Scientist: The target is 50S ribosomal protein L7ae: MNKILSILGLCMKAGLLSAGDASAENAIKSQNAKLVIVADDASANTKKKFYNSCEFYKVKIVYYGNKEELGKAVGKAERSVMAVCDDGFTKKLEGLLEA

The starting nanobody, numbered sequentially along its chain, is: QWQLVESGGGLVQAGGSLRLSCTASGFTFSRYRMGWYRQTAGNEREWVAFINSQGTTNYADSVKGRFTISRDNAKNTVYLQMNSLKPEDTAVYYCAAVSVTSPPFYPRGGYWGQGTPVTVSS

Here is the predicted structure of the unmutated complex.
Amino acid sequence: MNKILSILGLCMKAGLLSAGDASAENAIKSQNAKLVIVADDASANTKKKFYNSCEFYKVKIVYYGNKEELGKAVGKAERSVMAVCDDGFTKKLEGLLEA
Amino acid sequence: QWQLVESGGGLVQAGGSLRLSCTASGFTFSRYRMGWYRQTAGNEREWVAFINSQGTTNYADSVKGRFTISRDNAKNTVYLQMNSLKPEDTAVYYCAAVSVTSPPFYPRGGYWGQGTPVTVSS
């Protein structure tokens, strides 16, 4: 099991992940999002939208994986975007993404 | 010192094929997302193809079905196989290593090659 995907699943089970375009956008605008993850195969419009939103609200954004594996990791259909809403999970994920 | 070196460009007839290569050194290649970009005179650099460290690929609509990006982490090399070439594919092609924090369309803070020219004649 990929460690990043496993941690996203745990984050979802803990109620600390906003999975989906609308949920992630709301988390960004409300300053609840600590890390935004966008699938590398998300549409160009989706990537631009969240890049711009995260720049404006000063939220860290990363591009990782694909829609299918992100959705599966959190027990959902394909997901282009998700927001991690917890500092502890964010720190763990950042370490793995930079490793 | 990081380095990206493109090769494989040249002159080809419309309908032909070329394979571009880009060899990386000076950074942990297997952890970087890799992209191909192209630029024509007087225009902004345009994203063409993208492959992440997990092997997920994505393509600009103008090249889907004709171009294939791949990577060989053991050789620190990314490839762009360009088939069914058209005159509008004429450009200087650039390889880039893009951090996880940069989208392909705004590749800030990444590493860039110097480019390899491709000319497709009709």

Colleague: All structures and binding outcomes here are predicted by a model rather than measured in an assay.

Scientist: What do T101P, P103M and P104Y do together in CDR3?

Colleague: They are predicted to impair binding severely. Originally, binder Pro103 rests against target Tyr51 and Tyr63, while binder Thr101 and Pro104 make only glancing contact. The variant cannot be placed reliably. Moving prolines may reshape the loop, but no single mutation can be blamed.

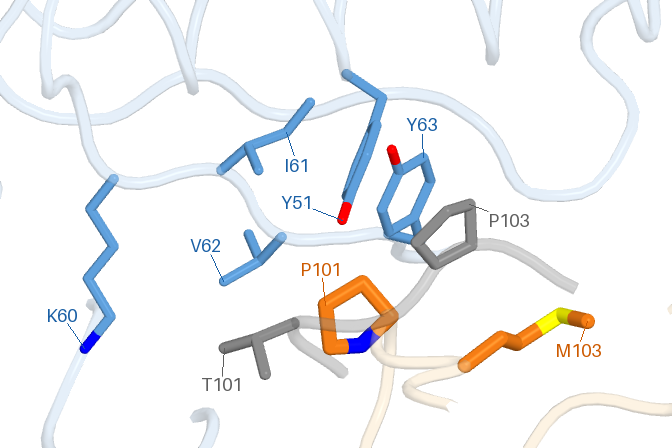
P103M and T101P are overlaid on the earlier pose near target Tyr51 and Tyr63, with old side chains gray, new ones orange and target residues blue. Here and below, any dashes link polar atoms that lie close in one sampled model; the text goes by what most predictions agree on, which may be fewer bonds.

Scientist: What about T101Y alone?

Colleague: It is expected to enhance affinity, and becomes the working design. Threonine only skims the target from Lys60 to Tyr63. Tyrosine lies against target Val62 and Glu98 and hydrogen-bonds to the latter. That extra reach apparently outweighs looser contact between binder Asn52 and target Asp40.

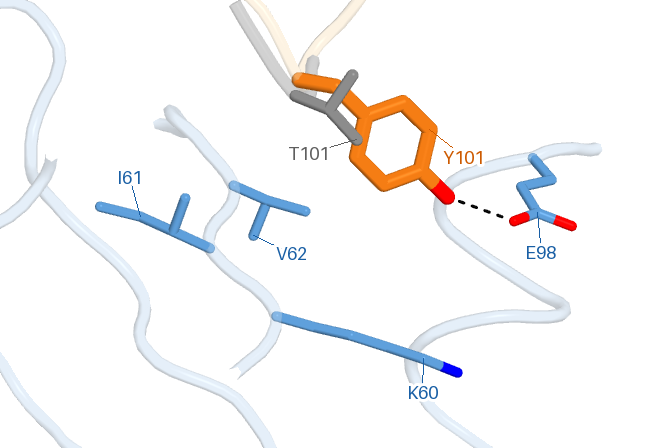
T101Y is shown with target Lys60, Ile61, Val62 and Glu98.

Scientist: And R31S, in CDR1?

Colleague: Predicted binding is about the same, so arginine stays. It touches target Ala99 and hydrogen-bonds to its backbone, whereas serine makes no lasting contact. Binder Asn52 settles back against target Asp40, which may compensate, or the arginine may simply contribute little.

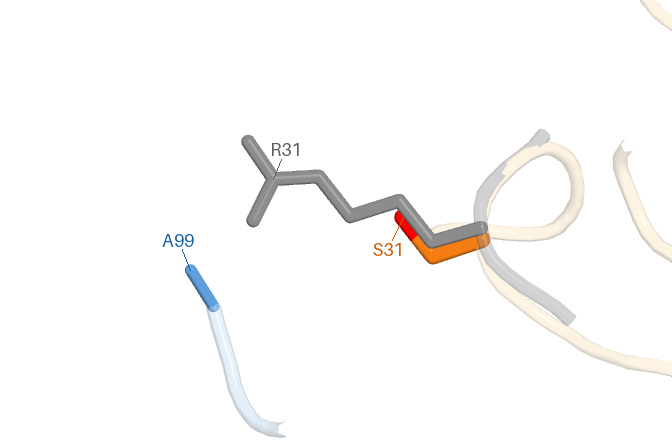
R31S appears beside target Ala99.

Scientist: How does V100A fare with S102T?

Colleague: This CDR3 pair is predicted to bind worse. Alanine keeps the backbone hydrogen bond to target Tyr63 but loses valine's nonpolar contact with target Val62, a plausible cost. Binder Tyr101 also fits less closely against target Glu98. Either residue at binder position 102 just grazes target Tyr63.

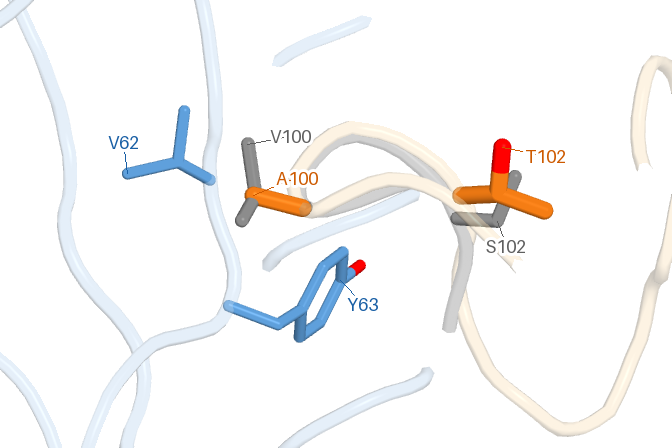
V100A and S102T are drawn with target Val62 and Tyr63.

Scientist: What happens with V98G, Y101R and R108D?

Colleague: Expected affinity falls sharply. Binder Arg101 trades tyrosine's contacts for salt bridges to target Glu94 and Glu98. Binder position 108 loses a faint touch on target Tyr51, and binder Asn58 loses its hydrogen bond to the target's Asp40 backbone. Binder position 98 makes no stable contact either way, though glycine might loosen CDR3. New salt bridges do not guarantee a gain.

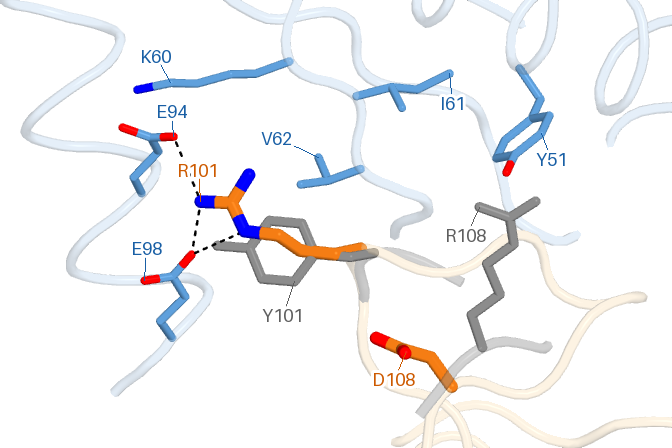
Y101R and R108D are shown with target Tyr51, Val62, Glu94 and Glu98.

Scientist: Suppose V100A comes with P104I?

Colleague: That variant is less likely to bind, by the model. Alanine again gives up target Val62, and isoleucine lacks proline's light touch on target Lys47. Binder Asn58 also loses its hydrogen bond, so several losses could contribute.

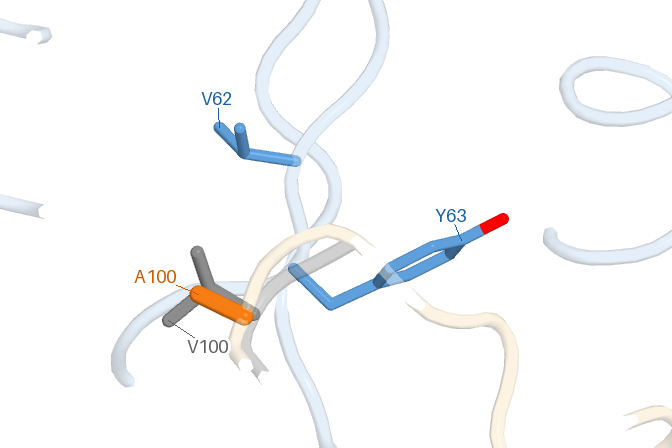
V100A is seen beside target Val62 and Tyr63.

Scientist: And R31E with P103L?

Colleague: They are predicted to diminish binding greatly. Glutamate loses arginine's hydrogen bond to target Ala99. Leucine keeps target Tyr51 and Tyr63 and adds Lys47, but lacks the proline ring that may brace CDR3. Elsewhere some contacts form, while binder Asn58 and Tyr106 lose theirs, leaving the cause uncertain.

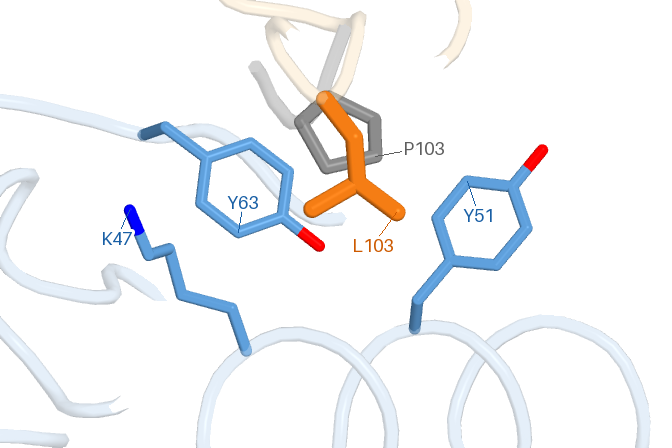
P103L is drawn among target Lys47, Tyr51 and Tyr63.

Scientist: What about V100A with Y101L?

Colleague: The model makes this variant far less likely to bind, and finds no dependable arrangement for the complex. Binder Val100 and Tyr101 both cover target Val62, and leucine lacks tyrosine's hydrogen-bonding hydroxyl, so changing both may undo a shared anchor.

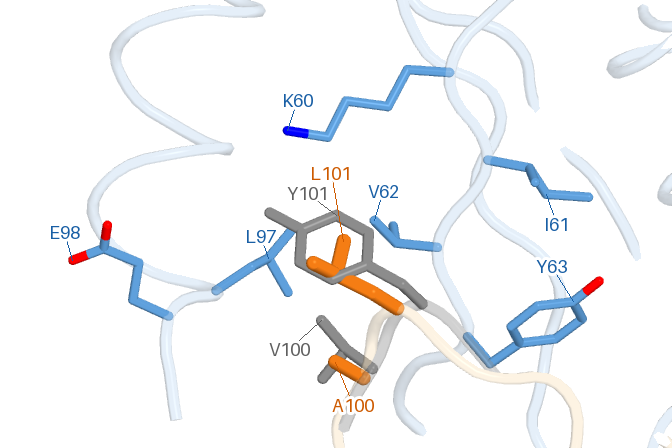
Y101L and V100A appear with target Val62, Tyr63, Leu97 and Glu98.

Scientist: How do S99T and S102T fare?

Colleague: They are predicted to boost binding, and both join the working design. Binder position 99 still has no persistent contact, and 102 still grazes target Tyr63. However, binder Val100 now reaches target Leu97, and binder Asn52 nestles against target Asp40 again. The branched threonines may help indirectly by shaping the loop, though their effects cannot be separated.

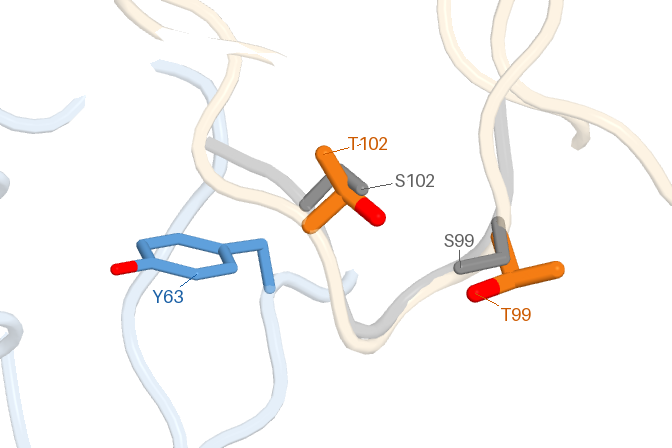
S102T and S99T are shown with target Tyr63.

Scientist: What does V100A do by itself?

Colleague: It is expected to reduce affinity. The backbone hydrogen bond to target Tyr63 survives, but contact with target Val62 and Leu97 disappears. With the mutation isolated, the likely explanation is that alanine is too small to cover this hydrophobic patch between strand and helix.

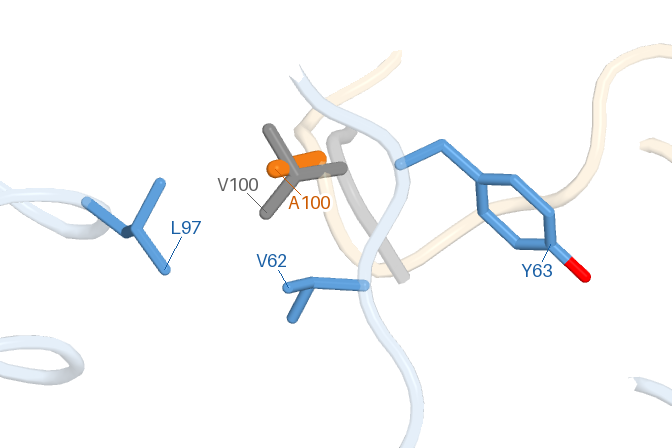
V100A is drawn with target Val62, Tyr63 and Leu97.

Scientist: And V98L, P104I and Y106D together?

Colleague: Predicted binding improves, and the working design takes all three. Binder position 98 remains without stable contact, 104 still brushes target Lys47, and Asp106 now lightly meets target Tyr51. These small differences do not explain the gain.

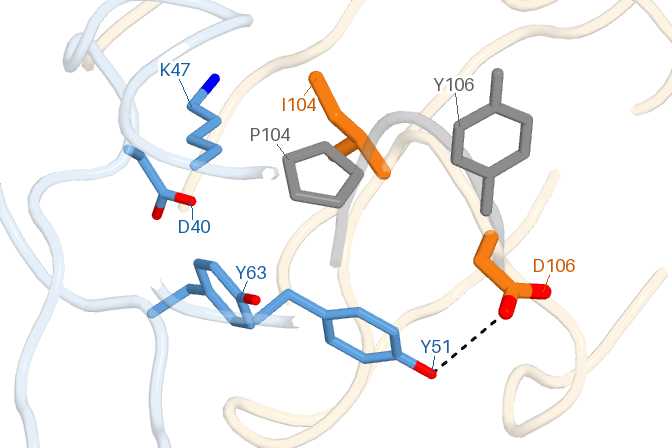
P104I and Y106D appear with target Asp40, Lys47, Tyr51 and Tyr63.

Scientist: What about F105Q, in the same loop?

Colleague: It is predicted to bind worse. Phenylalanine lies across Lys47, Lys48 and Tyr51 on a target helix, while glutamine merely brushes Lys47. The lysines' hydrocarbon stems and the tyrosine ring probably suit a broad nonpolar face better than a flexible amide.

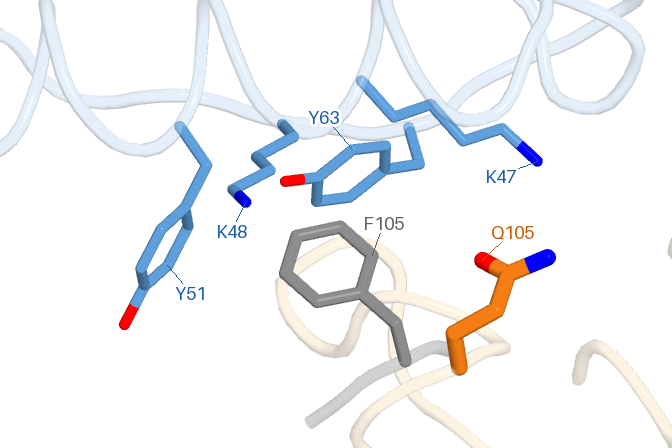
F105Q is shown near target Lys47, Lys48, Tyr51 and Tyr63.

Scientist: What comes of S53T, L98G and V100A?

Colleague: A large drop in affinity is expected. Alanine again loses target Val62 and Leu97, while binder positions 53 and 98 hold no lasting contact before or after. The drop exceeds that for V100A alone, perhaps because glycine makes the base of CDR3 too flexible.

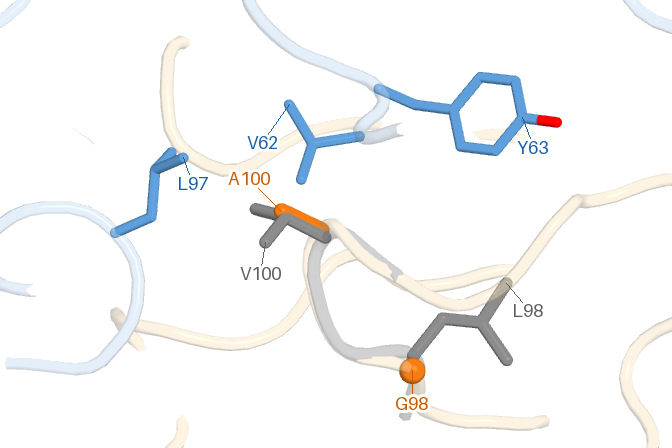
V100A and L98G are drawn with target Val62, Tyr63 and Leu97.

Scientist: How does R31S behave in this working design?

Colleague: Predicted binding hardly changes, and the mutation is left out. Arginine here leans on target Ala99, which serine scarcely reaches. Together with the earlier result, this suggests the contact is dispensable.

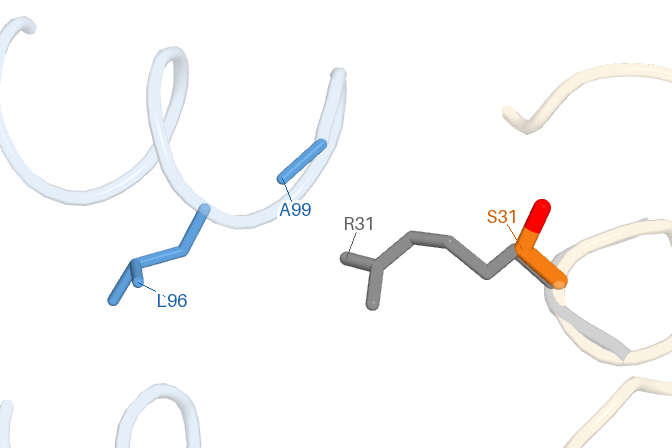
R31S appears near target Leu96 and Ala99.

Scientist: And R33Y, also in CDR1?

Colleague: It is predicted to impair binding heavily. Arginine forms a salt bridge with target Asp40 and lies against Tyr63. Tyrosine hydrogen-bonds to that aspartate and the Tyr63 backbone, but carries no charge. Binder Asn58 gains hydrogen bonds, while binder Gln54 leaves target Tyr64. The added neutral bonds seem a poor substitute for the charge pair.

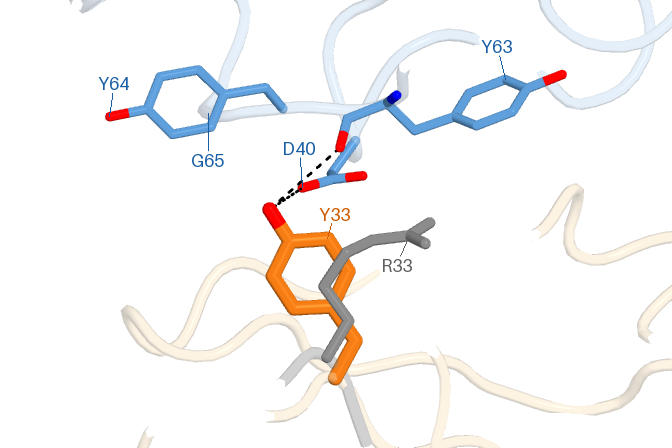
R33Y is shown with target Asp40, Tyr63, Tyr64 and Gly65.

Scientist: What does N52F do in CDR2?

Colleague: Binding becomes much less likely, by the model. Asparagine hydrogen-bonds to target Asp40 and the Gly65 backbone. Phenylalanine still touches Asp40 but makes neither bond, and binder Thr56 loses target Asp41 and Asn66. The bulky ring probably disrupts CDR2's fit against these polar loops.

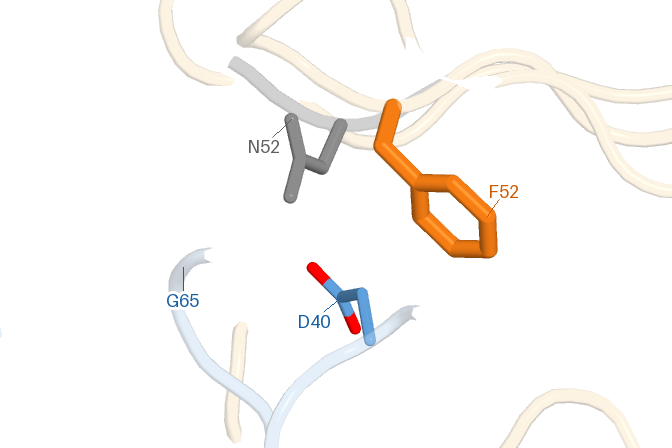
N52F is drawn beside target Asp40 and Gly65.

Scientist: Suppose Y101G is paired with P103L?

Colleague: The pair is predicted to bind far worse. Glycine gives up tyrosine's close contacts with target Lys60, Val62 and Glu98, including the hydrogen bond. Leucine exchanges target Tyr63 for Lys47 and Lys48, while binder Phe105 loses target Tyr51 and gains Ala44. Both a missing anchor and a shifted loop could contribute.

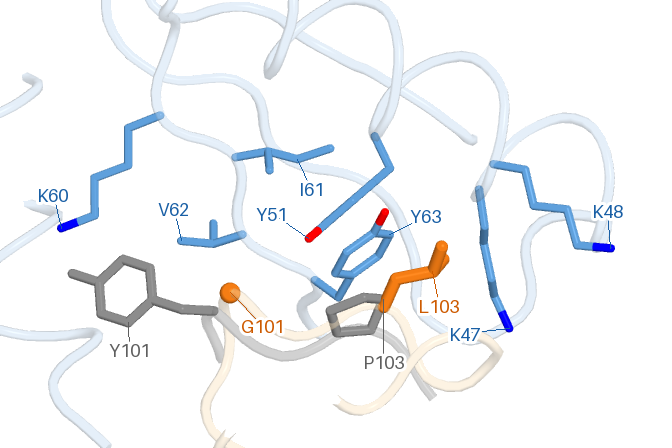
Y101G and P103L appear with target Lys47, Lys48, Tyr51 and Lys60 through Tyr63.

Scientist: What about R33Y with F105Y?

Colleague: They are expected to reduce affinity drastically, and no trustworthy placement emerges. The original residues supply the salt bridge to target Asp40 and cover the helix around target Lys48. R33Y is already very costly alone, so this says little about tyrosine at binder position 105.

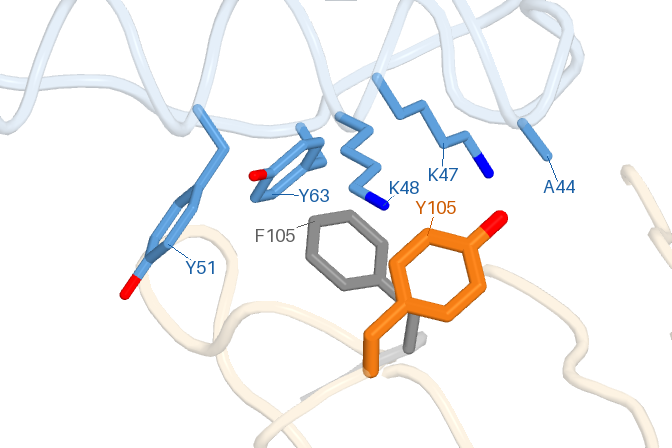
F105Y is shown with target Ala44, Lys47, Lys48, Tyr51 and Tyr63.

Scientist: And S53T alone?

Colleague: Modelled binding is essentially unchanged, so serine stays. Neither residue at this CDR2 position consistently meets the target, which may be why an extra methyl group is tolerated.

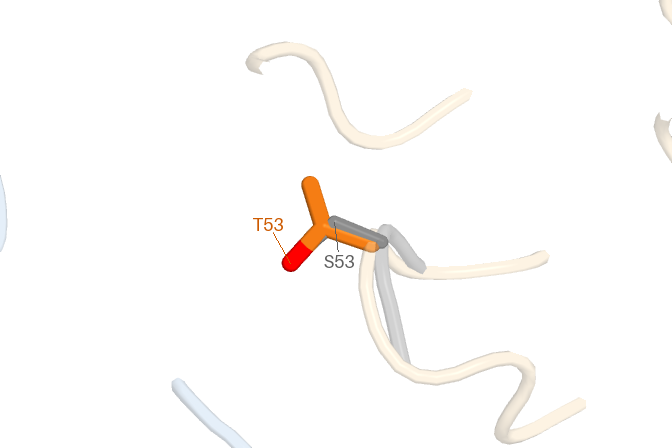
S53T is shown with no target residue near enough to draw.

Scientist: Which design is best overall?

Colleague: The working design carrying V98L, S99T, T101Y, S102T, P104I and Y106D is predicted to bind far better than the start, with a confidently modelled interface. Its sequence is: QWQLVESGGGLVQAGGSLRLSCTASGFTFSRYRMGWYRQTAGNEREWVAFINSQGTTNYADSVKGRFTISRDNAKNTVYLQMNSLKPEDTAVYYCAALTVYTPIFDPRGGYWGQGTPVTVSS

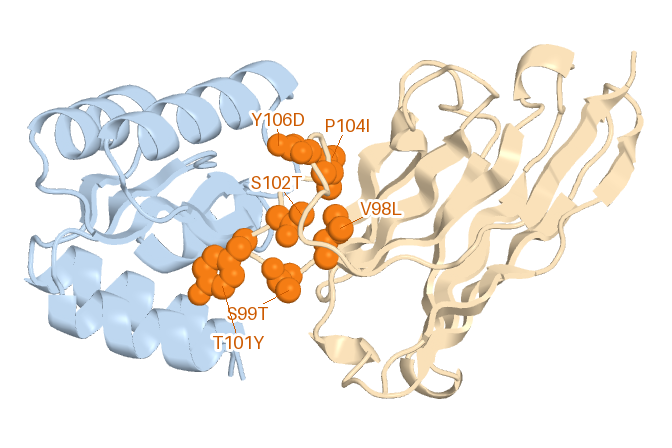
The whole final complex shows the target in pale blue, the binder in pale orange and side chains that differ from the start as orange spheres.

Scientist: What does this target want from a binder?

Colleague: Around target Asp40, the predictions favor charge and compact polar groups: binder Arg33 for the salt bridge and Asn52 for hydrogen bonds. In CDR3, they favor hydrophobic Val100 against target Val62 and Leu97, aromatic Tyr101 hydrogen-bonding to target Glu98, and nonpolar Phe105 across target Lys47, Lys48 and Tyr51. Binder Pro103 seems worth keeping, though it is never changed alone. Binder Thr99 and Thr102 are favored as a pair, and Leu98, Ile104 and Asp106 as a group, while R31S and S53T matter little.

The predictions argue against the aromatic replacements at binder positions 33 and 52, shrinking Val100, or swapping Phe105 for glutamine. Glycine at binder position 98 or 101 also looks risky, although that evidence comes only from combined mutations.